User: What is the target, and where does the binder sit on it?

Target: MAKVGVVGDLDSVIGFRALGMDVRAVRGGDEARDALTQLIKEGAAIIFLTEPLASSVQDIMDEVAEKMLPAVILIPSAGAATSIGRDRLRQSVRRATGMDILKQKLERSTETENE

Starting binder: DEEEELLEEFEEAIDKEYKIVVDFLDNGDEDDPNFWKKPRKLIEKFAKLAALLFIFLLAGPEPDEKFEKLKKKYVDFFLEKLEKILEKVDEKQ

Modelled complex:
């Protein structure tokens, strides 16, 4: 079974535990470094990391980026997702998927009807 | 409904990225010294799409039986494809 780790503040990452992932809830950059290092040593293939912690572990991320695995993937924290609402979360998802063209087309149609 | 349509678009996007990763691992030129750099980026995109889908599902409305089945479906979908990717990576090096 592929090993997927998740590192971030408790609120951002706790739901991933219900999905069966190896969640490491951390309080700051020092704990994030320890958690990320442990997941790498344990052979994680994918590690999700909340974006606010990235600056604290950039050196580790740069080092592993030279290898095929593990891949460290930045994800938004719950505060960022919740603070901008569900519609903006959808927009972020669509931008990441390359669906921005479809979204822009829909927005133009809506704006035309409102004008 | 609009949420179900977005989830289907998401699933299609993830499946598309999965197929690109697998195609590159199957058909890429292993003698190219840069062969391994591109699969890494493709795997990252695949995993990022999945993570955003999970965040969207976890931020959803109050759970019910239908919603719990969707969460299980997409987790299984992701892990099965990830396992196949990892098997191919192991075969190449």
């Amino acid at each position: 079974m592929a090993k997927v780790g998740v590192v971030g503040d408790l609120d951002s990452v706790i739901g991933f535990r219900a999905l069966g992932m190896d969640v490491r809830a951390v309080r700051g950059g020092d704990e994030a470094r320890d958690a990320l290092t442990q997941l790498i040593k344990e052979g994680a293939a994918i590690i999700f990391l909340t974006e606010p912690l990235a600056s604290s572990v950039q050196d580790i991320m740069d080092e592993v980026a030279e290898k095929m695995l593990p891949a460290v993937i930045l994800i938004p924290s719950a505060g960022a997702a919740t603070s901008i609402g569900r519609d903006r979360l959808r927009q972020s998802v669509r931008r990441a998927t390359g669906m921005d063209i479809l979204k822009q087309k829909l927005e133009r149609s809506t704006e035309t009807e409102n004008e | 409904d609009e949420e179900e349509e977005l989830l289907e678009e998401f699933e299609e996007a993830i499946d598309k990225e999965y197929k690109i990763v697998v195609d590159f691992l199957d058909n890429g030129d292993e003698d190219d010294p840069n062969f391994w750099k591109k699969p890494r980026k493709l795997i990252e995109k695949f995993a990022k799409l999945a993570a955003l889908l999970f965040i969207f599902l976890l931020a959803g409305p109050e759970p019910d039986e239908k919603f719990e089945k969707l969460k299980k479906k997409y987790v299984d979908f992701f892990l099965e494809k990830l396992e196949k990717i990892l098997e191919k990576v192991d075969e190449k090096q």

Model: The target is subunit F of a V-type ATP synthase from a Clostridiaceae bacterium. Its site is largely hydrophobic: strand residues I46, F48 and I73, helices carrying F16, L19 and R86 to T97, and a loop around M68. The 93-residue minibinder meets it with three helices. All structures and effects on binding here are computed predictions, not measurements.

User: The starting design is our incumbent. What does the binder mutation A51D do?

Model: A51, on helix 2, rests against target F48. The predicted effect is strongly negative. The aspartate only grazes target L74 and I75, and the binder shifts position, probably because burying a charge on this nonpolar surface is costly.

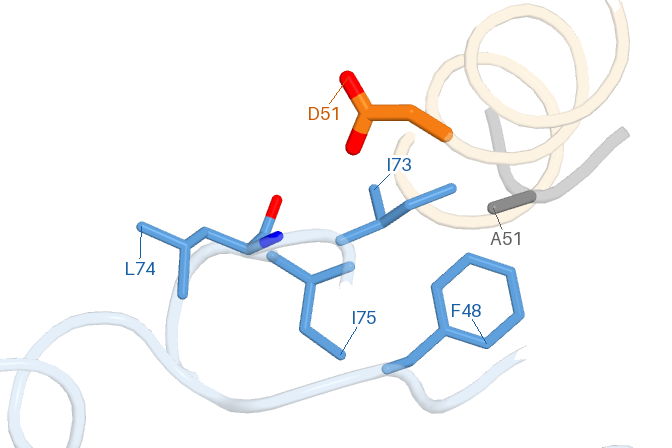
A51D near target F48, I73, L74 and I75, with the old side chain gray, the new one orange and target residues blue. The close-ups each come from a single predicted structure, whose polar contacts are dashed; the text counts only contacts that most of the models share.

User: What about L82F?

Model: L82, on helix 3, lies against target A2 and I46. This mutation has a negative predicted effect. The ring keeps those partners and adds target A45, but binder K48 loses its hydrogen bond to the target L74 backbone, and binder I55 leaves target F16. The extra bulk may disturb how helix 2 sits.

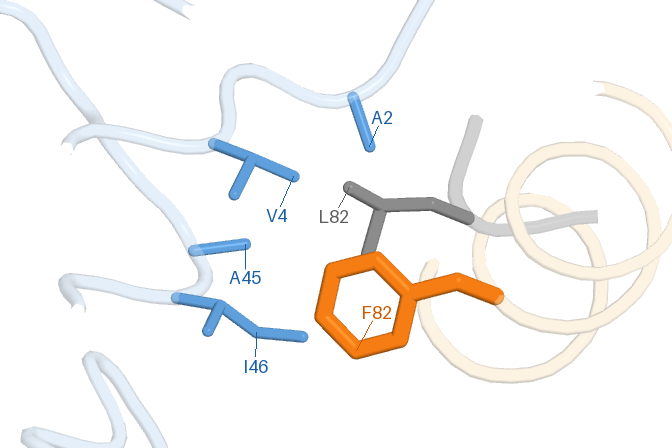
L82F with target A2, V4, A45 and I46.

User: How does R40A+L58A+F78N fare?

Model: R40, on helix 2, hydrogen-bonds to the backbone of target V64, K67 and P70. Further along, L58 covers target G15, F16 and L19, while F78 on helix 3 brushes target V4 and M21. The predicted effect is strongly negative, and no reliable placement of the binder emerges. Removing polar and hydrophobic contacts together may be too much, but no single mutation can be blamed.

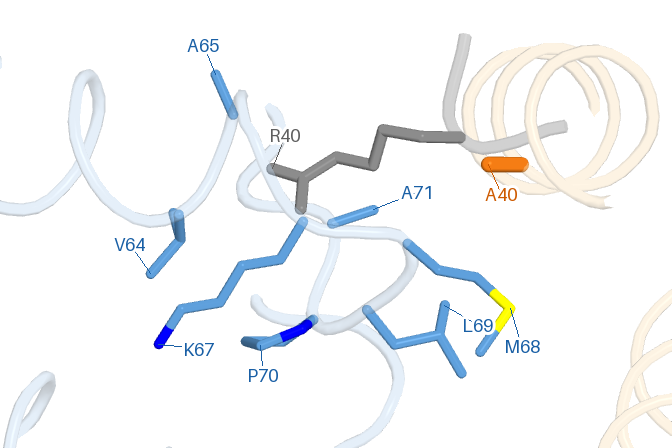
R40A with target V64, K67, M68 and P70.

User: And E3D?

Model: E3, on helix 1, forms a salt bridge with target R86. Here the predicted effect is neutral, so the incumbent stays. Aspartate pairs with target R86 and R90, suggesting that either acid suits this basic patch.

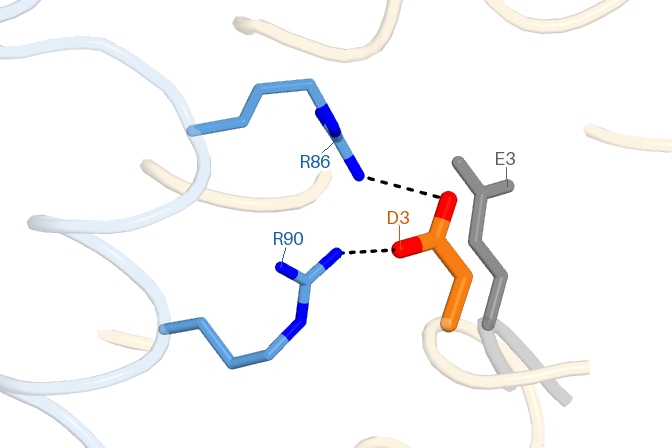
E3D with target R86 and R90.

User: What happens with R40I+L49N?

Model: R40 bonds to the backbone around the target's M68 loop, and L49, also on helix 2, touches target A96 and T97. For this pair, the predicted effect is strongly negative. N49 keeps its partners and hydrogen-bonds to the target A96 backbone. I40 touches target K67 and M68, but its side chain cannot donate hydrogen bonds, a plausible cause that this candidate does not isolate.

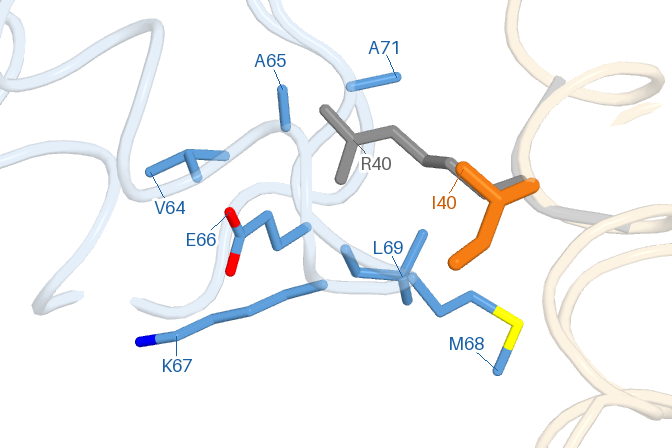
R40I with target V64, K67 and M68.

User: What of E9Q+R40A+A47V?

Model: E9, on helix 1, has no stable partner, R40 holds the target loop, and A47, on helix 2, sits against target I46 and I73. The predicted effect is strongly negative, with no dependable structure of the complex. The earlier candidate containing R40A ends the same way, which casts suspicion on that mutation, though valine might also crowd the target strands.

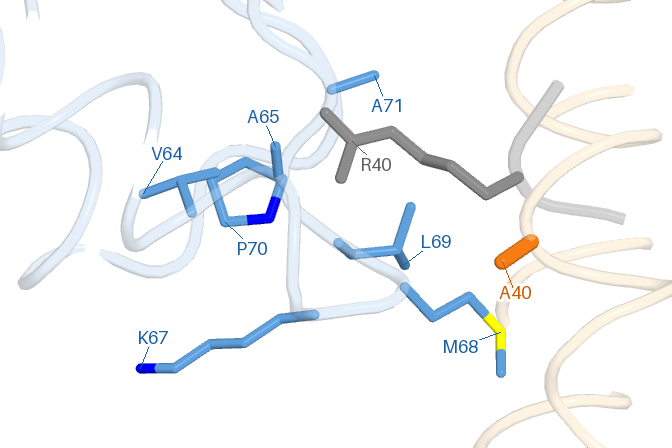
R40A beside target V64, K67, P70 and A71.

User: How about P39V+L79F?

Model: P39, on helix 2, contacts target M68, and L79, on helix 3, only just reaches target V4. The predicted effect is positive, and this candidate becomes the incumbent. V39 retains target M68, while F79 settles against target M1 and V4, and binder F78 now engages V4 too. The ring may fill spare room, and replacing proline may steady helix 2; their contributions cannot be separated.

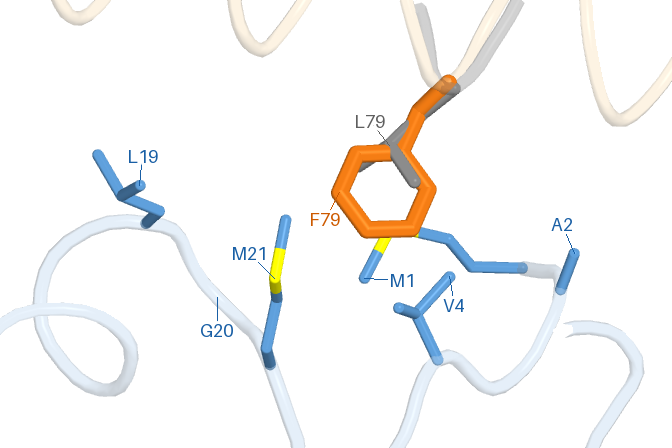
L79F with target M1, A2, V4 and M21.

User: On that background, what does E3Q+F54Y+F79I do?

Model: In this incumbent, E3 pairs with target R86 and R90, F54 of helix 2 lies on target L19 and M21, and F79 on target M1 and V4. A strongly negative effect is predicted. Q3 loses the salt bridges, I79 merely skims target M21, and Y54 moves to target F16 and I75, hydrogen-bonding to the target S12 backbone. Lost charge pairing and rearranged hydrophobic packing could both contribute.

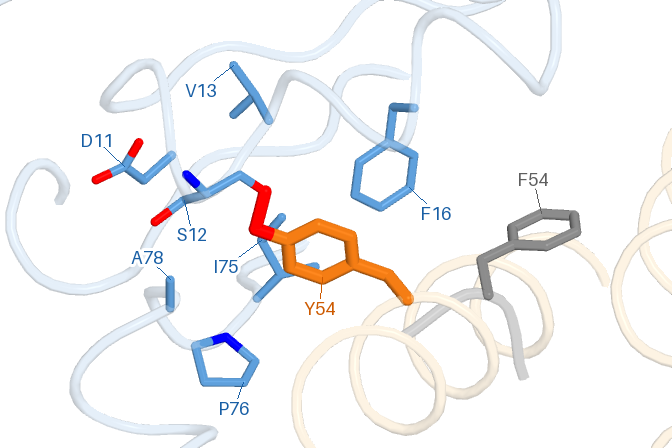
F54Y with target S12, F16 and I75.

User: And L49M alone?

Model: L49 leans on target A96. The predicted effect is neutral, and leucine stays. Methionine makes the same contact, so its longer, flexible chain apparently adds little.

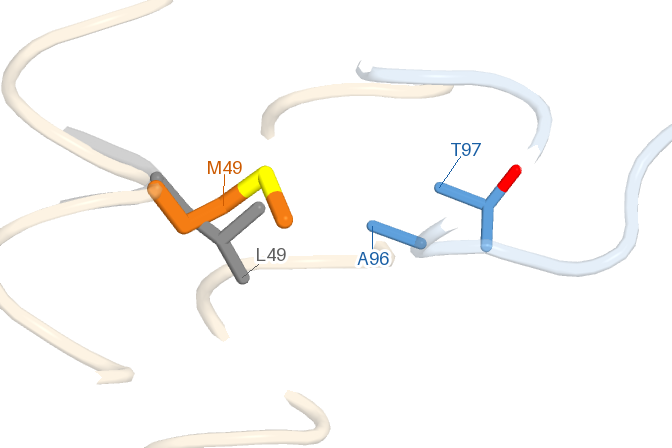
L49M with target A96 and T97.

User: What does R40M+F78I do?

Model: R40 now hydrogen-bonds to the backbone of target V64, K67, M68 and P70, and F78 rests on target V4. This pair has a strongly negative predicted effect. M40 lies against target M68, L69 and A71 without those bonds, and I78 finds no lasting partner. Nonpolar contact seems a poor substitute for a charged tip at position 40, although losing the ring at 78 may also matter.

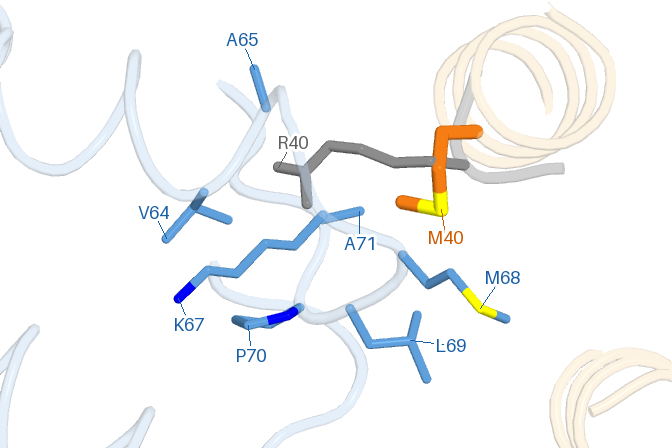
R40M with target V64, K67, M68, L69, P70 and A71.

User: What comes of E9D+E44F+L49V?

Model: E9 now has a salt bridge to target R94, E44 on helix 2 touches target I73, and L49 meets target A96. Together their predicted effect is neutral, and none is kept. D9 switches to target K103, F44 stays on target I73, and V49 has no lasting contact. These positions seem tolerant, though gains and losses could cancel.

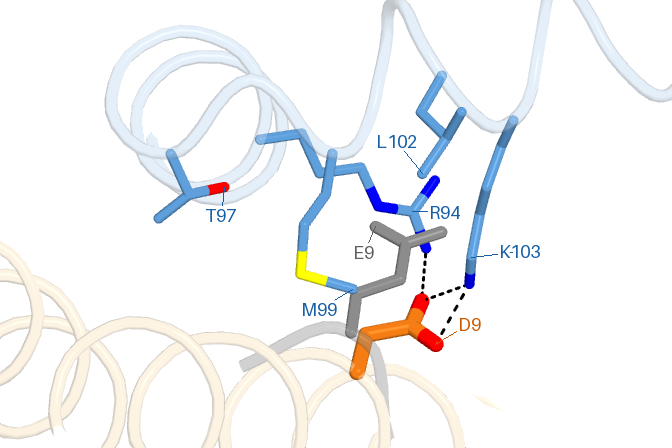
E9D with target R94 and K103.

User: How does F56Y+L58F+P61D turn out?

Model: Near the end of helix 2, F56 lies on target R86 and bonds to it through its own backbone, while L58 covers target G15, F16 and L19. P61, in the following loop, grazes target R86. The predicted effect is negative. Y56 moves to target L89, F58 keeps the same partners, and D61 has no stable contact. Binder E3 also loses its salt bridge to target R86, so the cost may come from loosening the hold on that arginine.

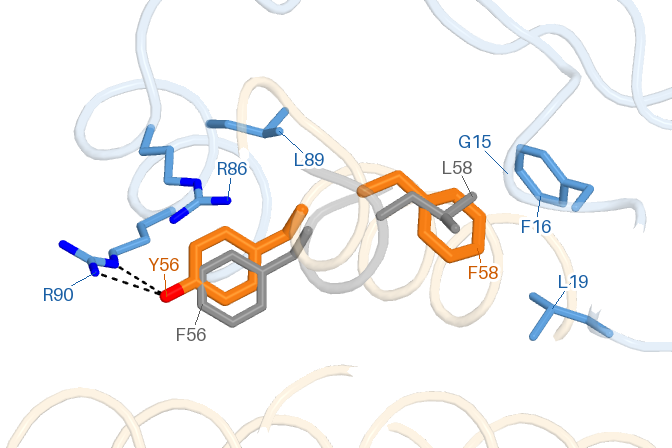
L58F and F56Y with target G15, F16, L19, R86 and L89.

User: What about E9R+A47I+L86M?

Model: E9 pairs with target R94, A47 sits against target I46 and I73, and L86, on helix 3, touches target A45. For these three, the predicted effect is strongly negative. R9 gives up the salt bridge and only brushes target M99 and L102. I47 adds target F48 to its partners, and M86 shifts to target L69. Isoleucine may be too bulky where helix 2 runs close to the strands, and arginine may be repelled by target R94, but neither explanation is tested alone.

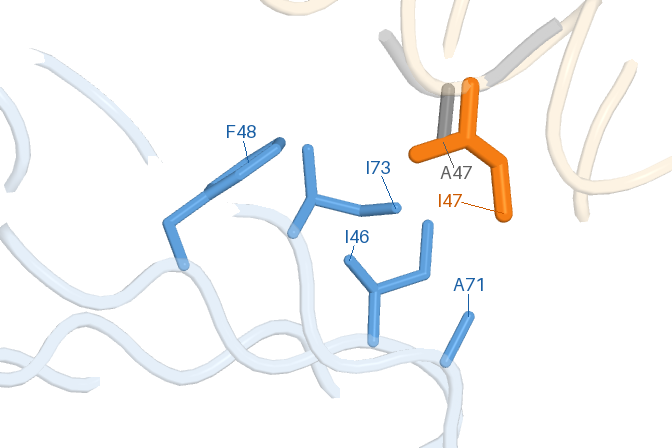
A47I with target I46, F48, A71 and I73.

User: And R40K?

Model: R40 bonds to the backbone of target V64, K67, M68 and P70 while lying along target A65 and M68. The predicted effect is positive, so R40K joins P39V+L79F in the incumbent. Lysine keeps the bonds to target V64, K67 and P70 and touches target M68 and A71, and binder K48 regains its bond to the target L74 backbone. Unlike alanine, isoleucine or methionine, lysine still offers backbone carbonyls a positively charged donor, and its compact tip may fit the loop better than arginine's.

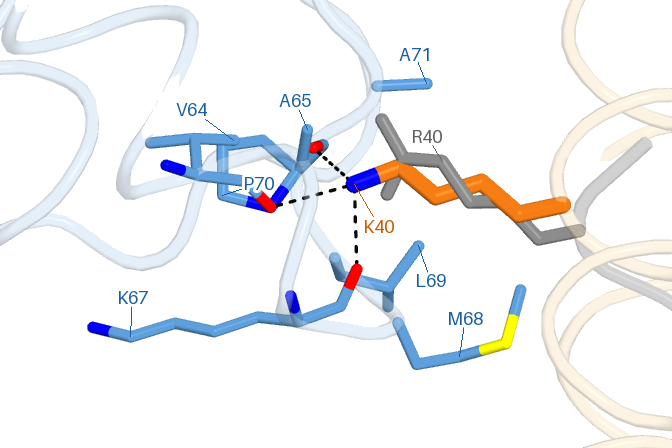
R40K with target V64, K67, M68, P70 and A71.

User: From there, what happens with K40E+E44D+F78A?

Model: K40 holds the target loop's backbone, E44 touches target I73, and F78 rests on target V4 and M21. A strongly negative effect is predicted. E40 contacts target K67 and M68 but loses the hydrogen bonds, D44 only skims target A71 and I73, and A78 has no stable partner. A carboxylate facing carbonyl oxygens is probably unfavorable, and the two shortened side chains may add to the loss.

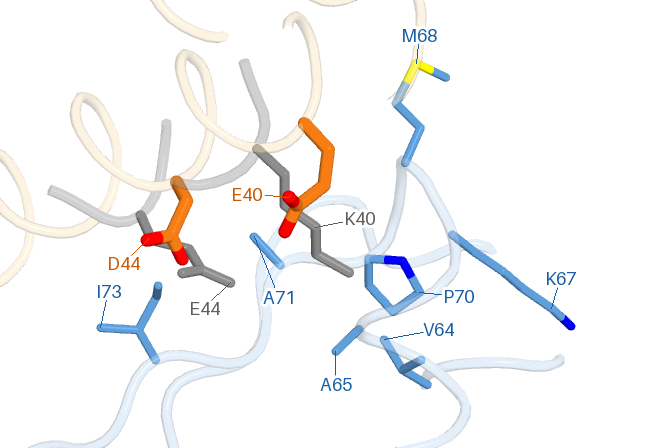
K40E and E44D with target V64, K67, M68, P70 and I73.

User: How does W36A+L52R+P61K fare?

Model: On helix 2, W36 lies against target M68, and L52 only just reaches target L89 and S92. P61 has no lasting contact in this incumbent. The predicted effect is positive, and all three mutations enter the incumbent. R52 hydrogen-bonds to target S92, A36 merely grazes the target loop, and K61 remains without a partner. On helix 3, F78 gains target I46, while E83 and L86 settle against target A2. The new bond and the added helix 3 packing may explain the gain, but no one mutation can be credited.

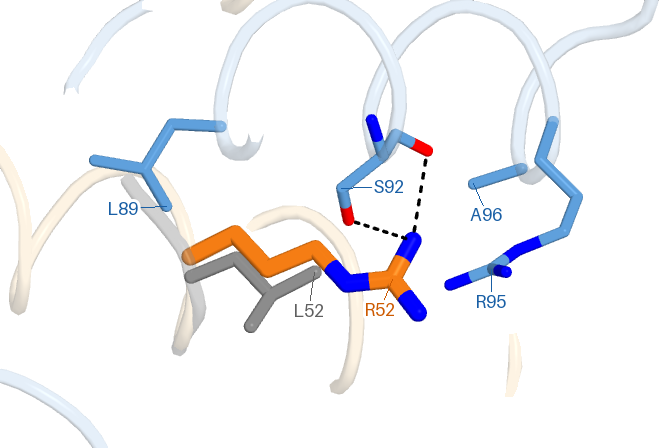
L52R with target L89, S92, R95 and A96.

User: What does K48I do?

Model: K48, midway along helix 2, lies on target I73, and its bond to the target L74 backbone is absent in this incumbent. The predicted effect is neutral, so lysine stays. Isoleucine makes the same contact, suggesting that lysine's hydrocarbon stem does the work here and its charge is dispensable.

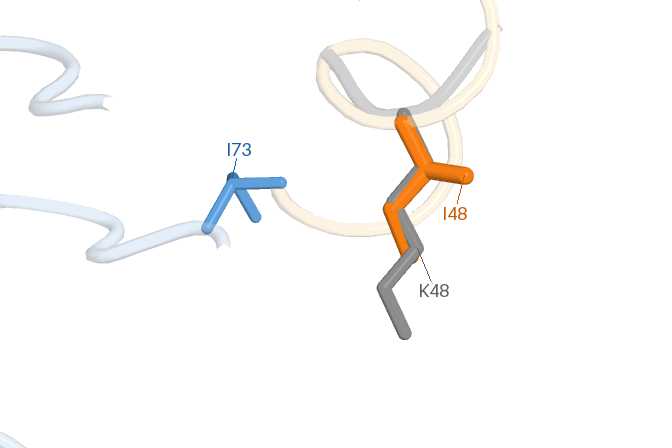
K48I with target I73, the old binder laid onto the new pose.

User: And D26N+F35Y?

Model: Neither D26, on helix 1, nor F35, early in helix 2, has a stable target partner. Their predicted effect is neutral, leaving the incumbent unchanged. N26 still has none, while Y35 reaches target M68. That added contact at the rim seems to be worth little.

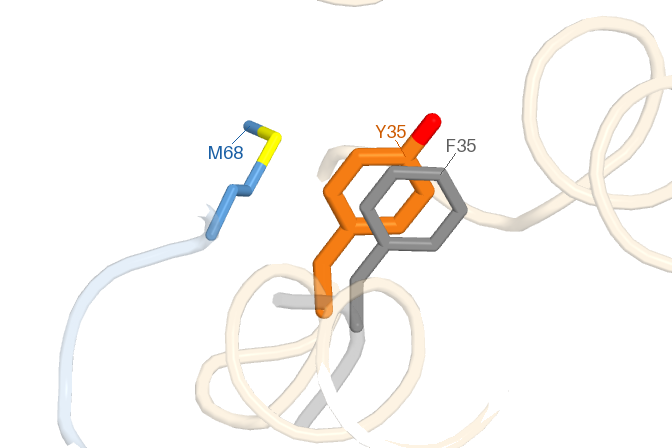
F35Y with target M68.

User: What of A47G+I55L+L70A?

Model: A47 sits against target I46 and I73, I55 on the same helix against target I75 and P76, and L70, on helix 3, has no lasting contact. Again the predicted effect is neutral, and none is carried forward. G47 only brushes the target strands, L55 meets target F16 and P76, and A70 stays unpartnered. Binder I43 and F54 pick up target I46 and F48 respectively, perhaps making up for the missing methyl group.

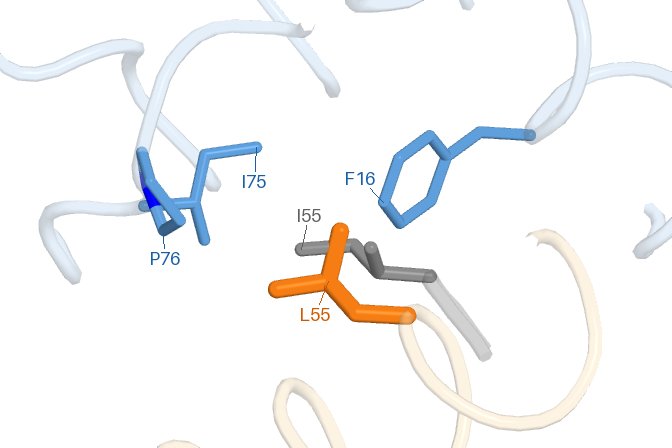
I55L with target F16, I75 and P76.

User: Which design comes out best overall?

Model: The best carries W36A+P39V+R40K+L52R+P61K+L79F. Relative to the start, the predicted effect is strongly positive, and the interface is modelled with confidence.

Final binder: DEEEELLEEFEEAIDKEYKIVVDFLDNGDEDDPNFAKKVKKLIEKFAKLAARLFIFLLAGKEPDEKFEKLKKKYVDFFFEKLEKILEKVDEKQ

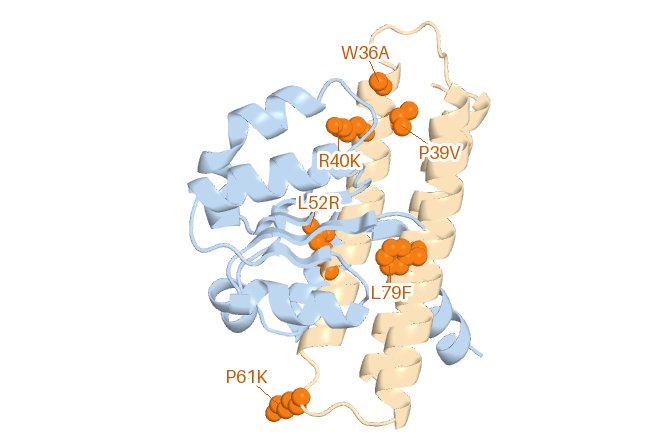
The whole final complex, with the target pale blue, the binder pale orange and the side chains that differ from the start as orange spheres.

User: What does this target want from a binder?

Model: The predictions favor a positively charged hydrogen-bond donor at binder position 40, facing the backbone of target V64, K67 and P70, with lysine ahead of arginine. Every candidate with a nonpolar or acidic residue there fares far worse, although each carries other mutations too.

Along helix 2, they favor small residues at 47 and 51 against target I46, F48 and I73, followed by hydrophobic ones at 54, 55 and 58 around target F16, L19 and P76. On helix 3, the favored design has phenylalanines at 78 and 79 over target V4 and leucine at 82. At the edge, it has an acid at 3 for target R86 and arginine at 52 for target S92. Support for 47, 78, 79 and 52 comes only from combined mutations, while positions 48 and 49 look tolerant.

The predictions argue most directly against aspartate at 51 and phenylalanine at 82, and more tentatively against branched side chains at 47 or removing the ring at 78. An added contact alone does not ensure better predicted binding; the side chain's size and polarity also need to suit the surface it faces.